# Designing a minibinder against Immunity protein 51

The target, Immunity protein 51 from Prevotella: MDTKHFKSKIAPFFWVNHEDLFSVCLSTGEYKQELFETREEEGFEGNGYDWCALAKAFLKEYMPELKATIHHDPEAGMYCAYATDADALRDFILKFREICDNDSLIKDLFLRVEIE

The starting binder, 94 residues long: SSPEEKYAELKAGFDEAFGLFVELKAKGQLTEKNKKILQDMIDGLKVRVDSILNQMKAMTEEELNQLDDPEALRRDVILVYFKLEAIKQYIAQQ

Here is the predicted structure of the unmutated complex.
Amino acid sequence: MDTKHFKSKIAPFFWVNHEDLFSVCLSTGEYKQELFETREEEGFEGNGYDWCALAKAFLKEYMPELKATIHHDPEAGMYCAYATDADALRDFILKFREICDNDSLIKDLFLRVEIE
Amino acid sequence: SSPEEKYAELKAGFDEAFGLFVELKAKGQLTEKNKKILQDMIDGLKVRVDSILNQMKAMTEEELNQLDDPEALRRDVILVYFKLEAIKQYIAQQ
């Protein structure tokens, strides 16, 4: 998969890298906001900490072999995941993005996510 | 790598992140919320980087060889750089 096709497939996440680190980052508050609204009364806002909780649940259920490889850097307005292994990060984000777009699968996964 | 090389890498990394932050501010490409969040991160990193750099300047050769690896701080600087670059890419899409 060429770079242009890859970046298109992972949107709205952005691929960034610097030195020996690689990251995918998301500006929160738009993409999949309706998902987080389904549990708004529990305190989900769709912020970077909520996205981090969702990404961790995704790794646990779909890609547990990558759980120690993919690191998380959440904050209020942005979610980033990073790794020193670019291939692992690409595999992570391609599958995570695919699952996020599957309404049945992402809603089911979200039922088991707890606020961090 | 030597302490001097780690020092140079840390300083270069911070200067690069700071430069990008100044660029995005000057071009009006940061929302007030993102400006505040990123300003706080940059200010905190500057204090940490300056503290290490100042300690190194006052150290003997033996003390320099015992200096803790600043790799964790270098990583923190890179993580701020990622957020700045992602913001830049987001704006370019608009």

The site was a surface of target strands bearing Phe14, Val16, His18, Leu21, Ser23, Cys25, Met78 and Tyr82. Acidic loops bordered it, one carrying Glu19 and Asp20, another Asp73 and Glu75. The binder lay against it mainly through helix 4.

All structures and effects on binding described here came from computation, not experiment. Each round altered the best design so far, called the template, and was judged against it.

## Round 1

Changing phenylalanine 82 to tyrosine and isoleucine 87 to arginine, both in helix 4, was predicted to diminish binding. Tyr82 kept the old ring's packing and added hydrogen bonds to the target backbone at His18, Leu21 and Phe22. Arg87, like isoleucine, rested against target Met78, while binder Tyr90 lost target Phe14. Neither change could be blamed alone, and both were dropped.

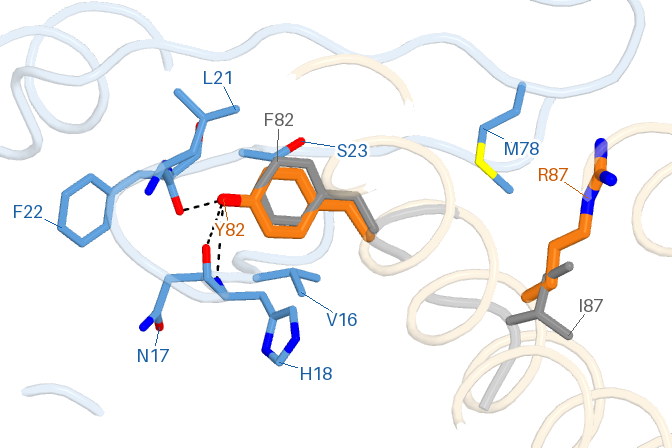
Phenylalanine 82 to tyrosine and isoleucine 87 to arginine, with old side chains gray, new ones orange, and target residues, including His18 and Met78, blue. Dashes in these pictures mark polar contacts in a single prediction; the text goes by what most predictions agree on, which may be fewer bonds.

## Round 2

Isoleucine 78 to tyrosine, paired with phenylalanine 82 to tyrosine, was predicted to diminish binding sharply. Ile78 had fitted against target His18, Glu19 and Leu21, one helical turn from binder Phe82. The variant could not be placed reliably, so crowding between the two rings was only a possible explanation.

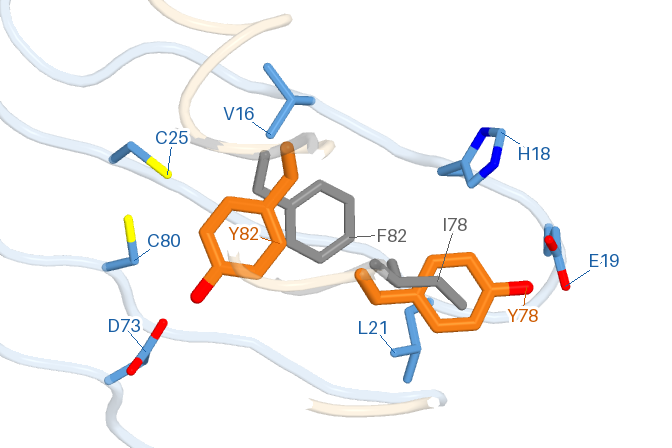
Isoleucine 78 and phenylalanine 82 to tyrosine, laid onto the earlier pose beside target His18, Glu19 and Leu21.

## Round 3

Phenylalanine 82 to asparagine was predicted to boost binding. The smaller residue gave up some packing but hydrogen-bonded to target Ser23 and the backbone of His18 and Leu21, suggesting that a compact amide suited these polar groups. Binder Leu79 also gained contact with target Leu21, and binder Lys83 with target Cys80. This design became the template.

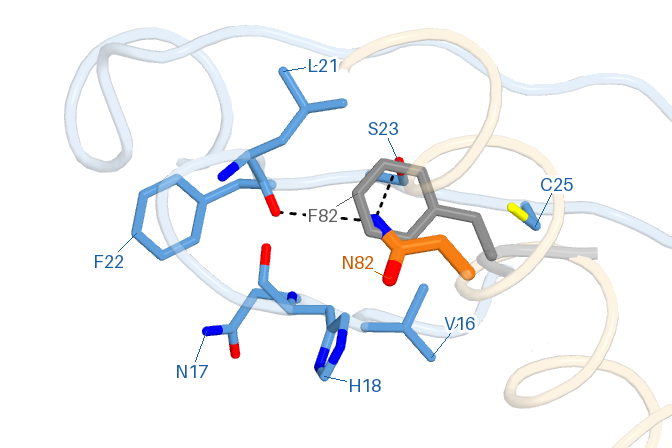
Phenylalanine 82 to asparagine, among target Val16, His18, Leu21 and Ser23.

## Round 4

Two changes in helix 2, isoleucine 37 to leucine and methionine 56 to phenylalanine, diminished predicted binding. Neither original residue had touched the target consistently, and of the replacements only Leu37 did, at Gly29. Binder Lys6 gained a salt bridge to target Glu19, while binder Arg75 lost target Tyr82. These mixed effects offered no clear cause.

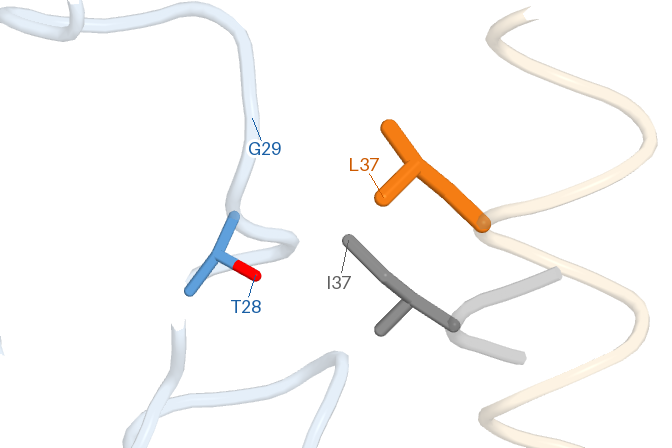
Isoleucine 37 to leucine near target Thr28 and Gly29, with the old binder laid onto the new pose.

## Round 5

Asparagine 82 to threonine left predicted binding about level. Thr82 touched only target Val16, and binder Ala86 picked up target Met78. Asparagine's hydrogen bonds therefore seemed dispensable when another small polar residue stood in. The template kept Asn82.

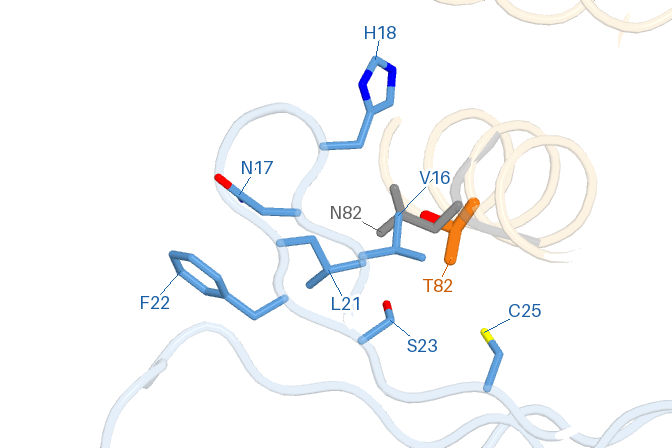
Asparagine 82 to threonine, beside target Val16, His18 and Ser23.

## Round 6

Tyrosine 81 to glutamine, together with asparagine 82 to phenylalanine, was predicted to diminish binding. Gln81 only grazed target His18, which the tyrosine had leaned on, and Phe82 traded hydrogen bonds for packing. Undoing round 3 could have accounted for the loss, leaving glutamine's share uncertain.

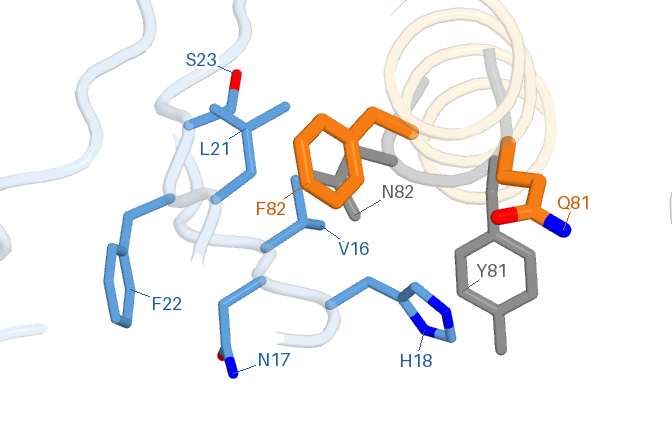
Tyrosine 81 to glutamine and asparagine 82 to phenylalanine, near target Val16, His18 and Leu21.

## Round 7

Changing isoleucine 78 to methionine made little difference to predicted binding. The flexible, nonpolar chain met the same target residues, His18, Glu19 and Leu21, and apparently did the same job. Ile78 stayed.

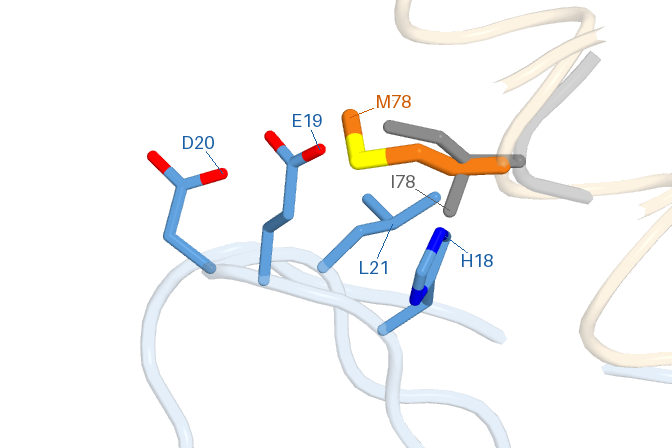
Isoleucine 78 to methionine, beside target His18, Glu19 and Leu21.

## Round 8

In helix 4, glutamate 85 to glutamine was predicted to diminish binding. Both residues lay against target Val16, so contacts did not explain the result. With shape nearly preserved, the lost charge may have mattered.

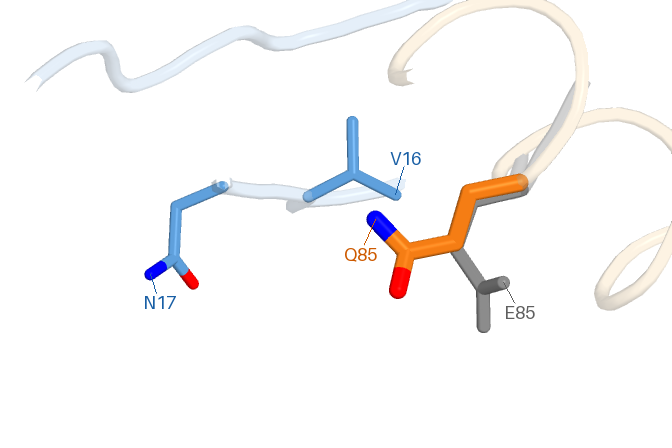
Glutamate 85 to glutamine, near target Val16 and Asn17.

## Round 9

Shortening glutamate 16 to aspartate in helix 1 diminished predicted binding. In the template, Glu16 had merely brushed target His18. Asp16 sat near target Glu19, where the two negative charges probably repelled each other.

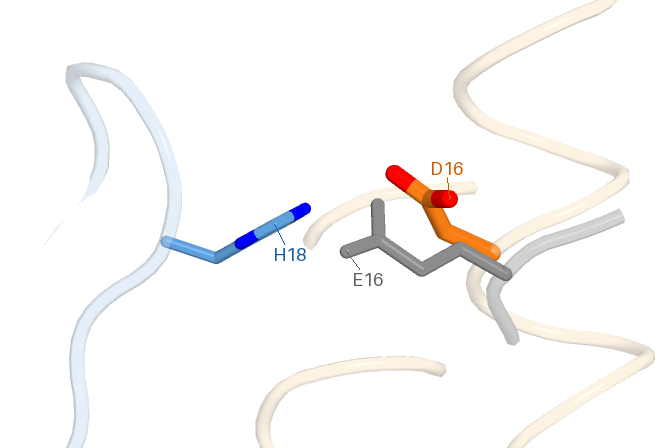
Glutamate 16 to aspartate, with target His18.

## Round 10

With arginine 74 changed to tyrosine in helix 4, predicted binding held roughly steady. Salt bridges to target Glu19 and Asp20 gave way to a hydrogen bond with Glu19, suggesting that a neutral donor could also serve this loop. Arg74 was retained.

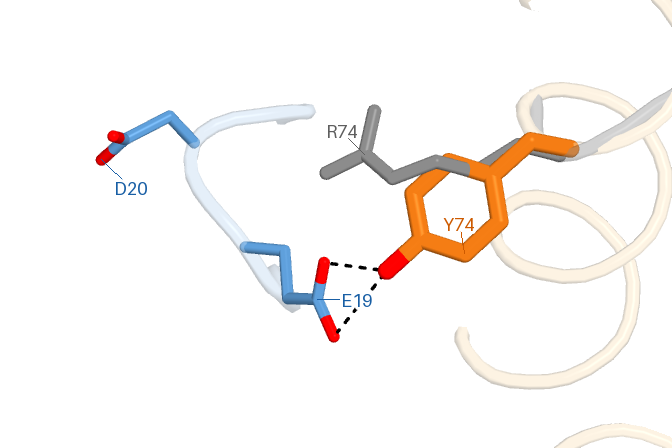
Arginine 74 to tyrosine, beside target Glu19 and Asp20.

## Round 11

Methionine 41 to arginine, in helix 2, was predicted to leave binding much the same. Met41 had no stable target contact in the template, whereas Arg41 formed salt bridges with target Asp73 and Glu75. The cost of stripping water from these charges may have offset their attraction. The change was not kept.

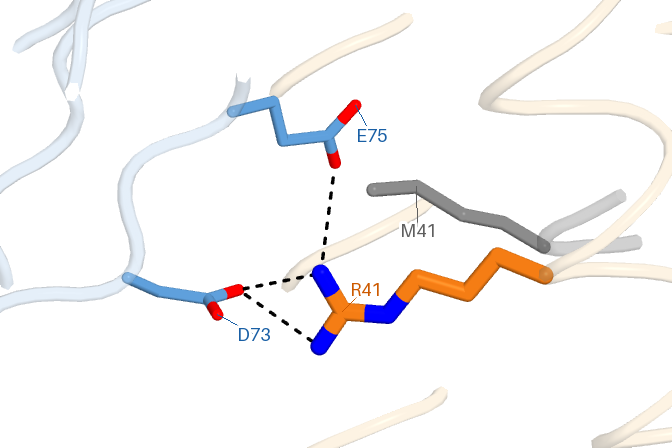
Methionine 41 to arginine, near target Asp73 and Glu75.

## Round 12

Changing lysine 83 to valine in helix 4 was predicted to diminish binding greatly. Lys83 had paired its charge with target Asp73 and Glu75 while lying against Met78 and Cys80. A short, uncharged valine presumably could not fill both roles, though the variant yielded no dependable model of the complex.

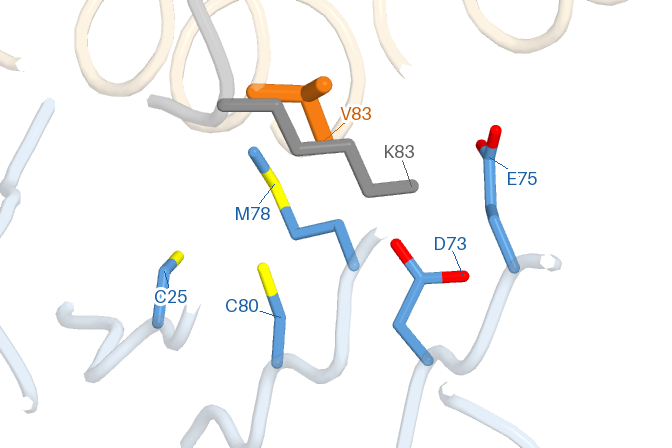
Lysine 83 to valine, with target Asp73, Glu75, Met78 and Cys80.

## Round 13

Asparagine 82 to valine diminished predicted binding. Val82 touched target Val16 and Ser23 without hydrogen bonding, and target Met78 exchanged binder Ile87 for Ala86. Because the similarly sized threonine had been tolerated, a small residue here seemed to need some polarity.

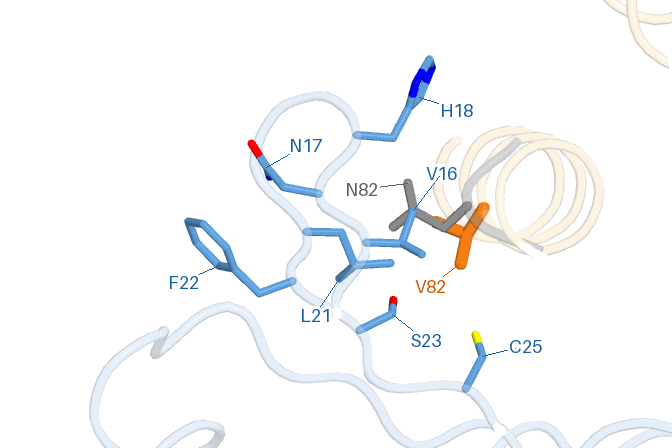
Asparagine 82 to valine, among target Val16, His18 and Ser23.

## Round 14

Arginine 75 to phenylalanine and tyrosine 81 to phenylalanine, both in helix 4, were together predicted to diminish binding. Position 75 moved from target Tyr82 to Thr84. Phe81 stayed against target His18, to which binder Asn82 gained a hydrogen bond. Losing target Tyr82, as in round 4, may have hurt, but neither change was tested alone.

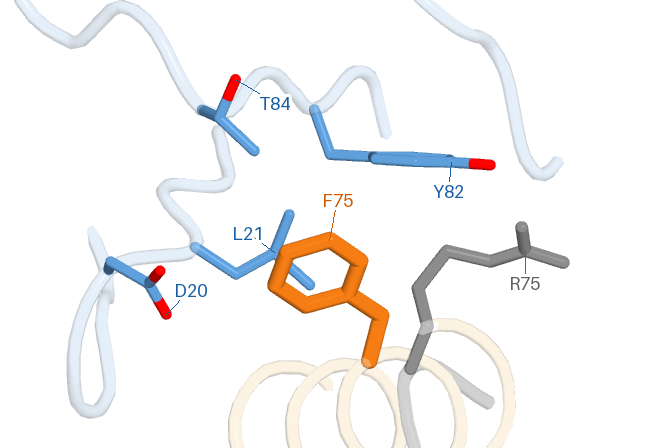
Arginine 75 to phenylalanine, near target Leu21, Tyr82 and Thr84.

## Round 15

Asparagine 82 to phenylalanine, together with alanine 86 to leucine, was predicted to boost binding. Phe82 again exchanged hydrogen bonds for broad packing. One turn along helix 4, Ala86 had touched only target Cys25, but Leu86 also reached Phe14, Leu26, Ser27 and Met78. The pose shifted, bringing binder Phe18 onto target Glu75, Gly77 and Met78. Binder Ile87 left target Met78, and binder Tyr90 and Gln93 left target Phe14.

This design became the template. It differed from the start only by Leu86, which isolated the leucine as the source of the gain, probably because it filled a largely nonpolar space that alanine had left open.

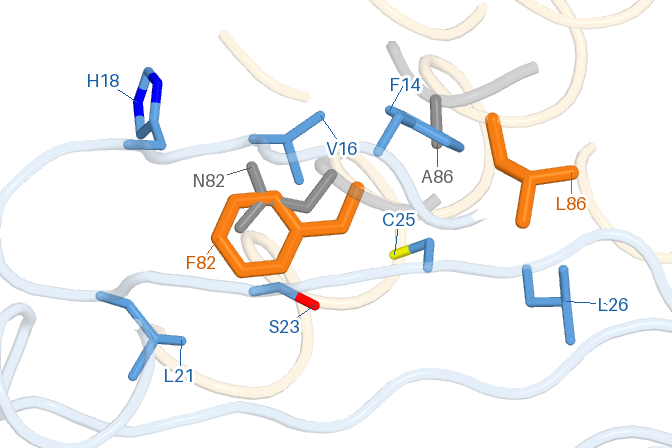
Asparagine 82 to phenylalanine and alanine 86 to leucine, with target Phe14, Val16, Leu21 and Cys25.

## Round 16

In helix 1, lysine 25 to valine was predicted to diminish binding. Lys25 had formed a salt bridge with target Glu30 and hydrogen bonds to Ser27 and the Thr28 backbone. Valine, lacking both reach and charge, kept none of these, which likely explained the loss. Binder Phe18 also parted from target Glu75.

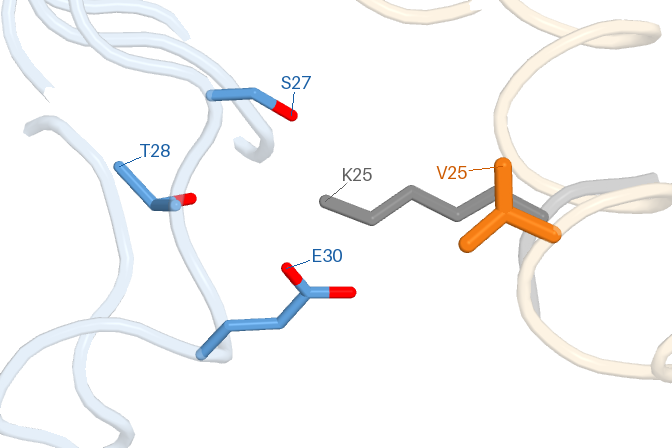
Lysine 25 to valine, beside target Ser27, Thr28 and Glu30.

## Round 17

Also in helix 1, lysine 11 to arginine was predicted to boost binding. Lys11 had made no lasting target contact, whereas Arg11 formed a salt bridge with target Glu75, perhaps helped by its longer reach and broader charged tip. Binder Lys83 added a hydrogen bond to the backbone of target Asp73. The change was kept.

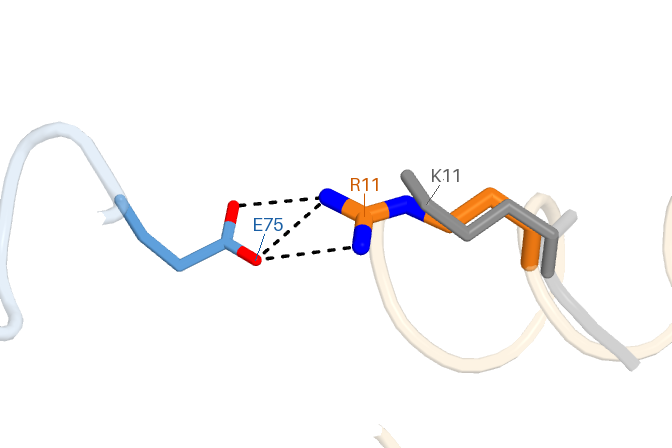
Lysine 11 to arginine, with target Glu75.

## The resulting design

The best design came from round 17: SSPEEKYAELRAGFDEAFGLFVELKAKGQLTEKNKKILQDMIDGLKVRVDSILNQMKAMTEEELNQLDDPEALRRDVILVYFKLELIKQYIAQQ

It differed from the start by just two changes, lysine 11 to arginine and alanine 86 to leucine, yet was predicted to bind far better, with a confidently modelled interface.

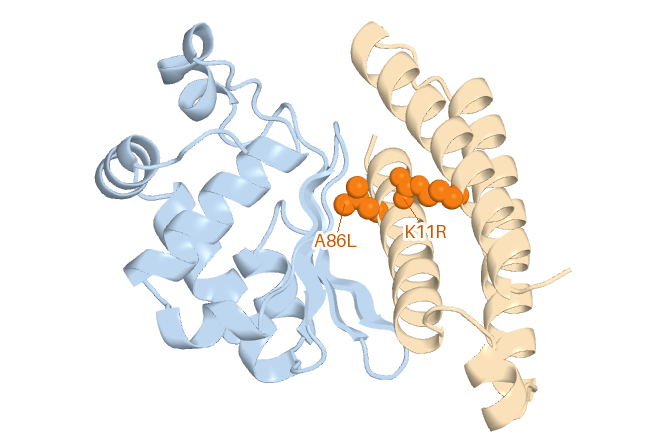
The whole complex, with the target pale blue, the binder pale orange, and binder Arg11 and Leu86 as orange spheres.

## What this target wants

The predictions favored helix 4 as the core of the interface, with nonpolar residues at 78 and 79 near target Leu21 and leucine at 86 over target Phe14, Cys25 and Met78. Alongside Ala86, position 82 did best when small and polar. The best design paired Leu86 with Phe82, but Leu86 with Asn82 went untested.

Around that core, they favored long, positive side chains facing the acidic loops: binder Lys83 at target Asp73 and Glu75, binder Arg11 at target Glu75, and binder Lys25 at target Glu30. Salt bridges were not always decisive, since adding them at binder position 41 or removing them at 74 changed little.

In the binder, the predictions argued against valine at 25, 82 or 83, aspartate at 16, glutamine at 85, and tyrosines at both 78 and 82.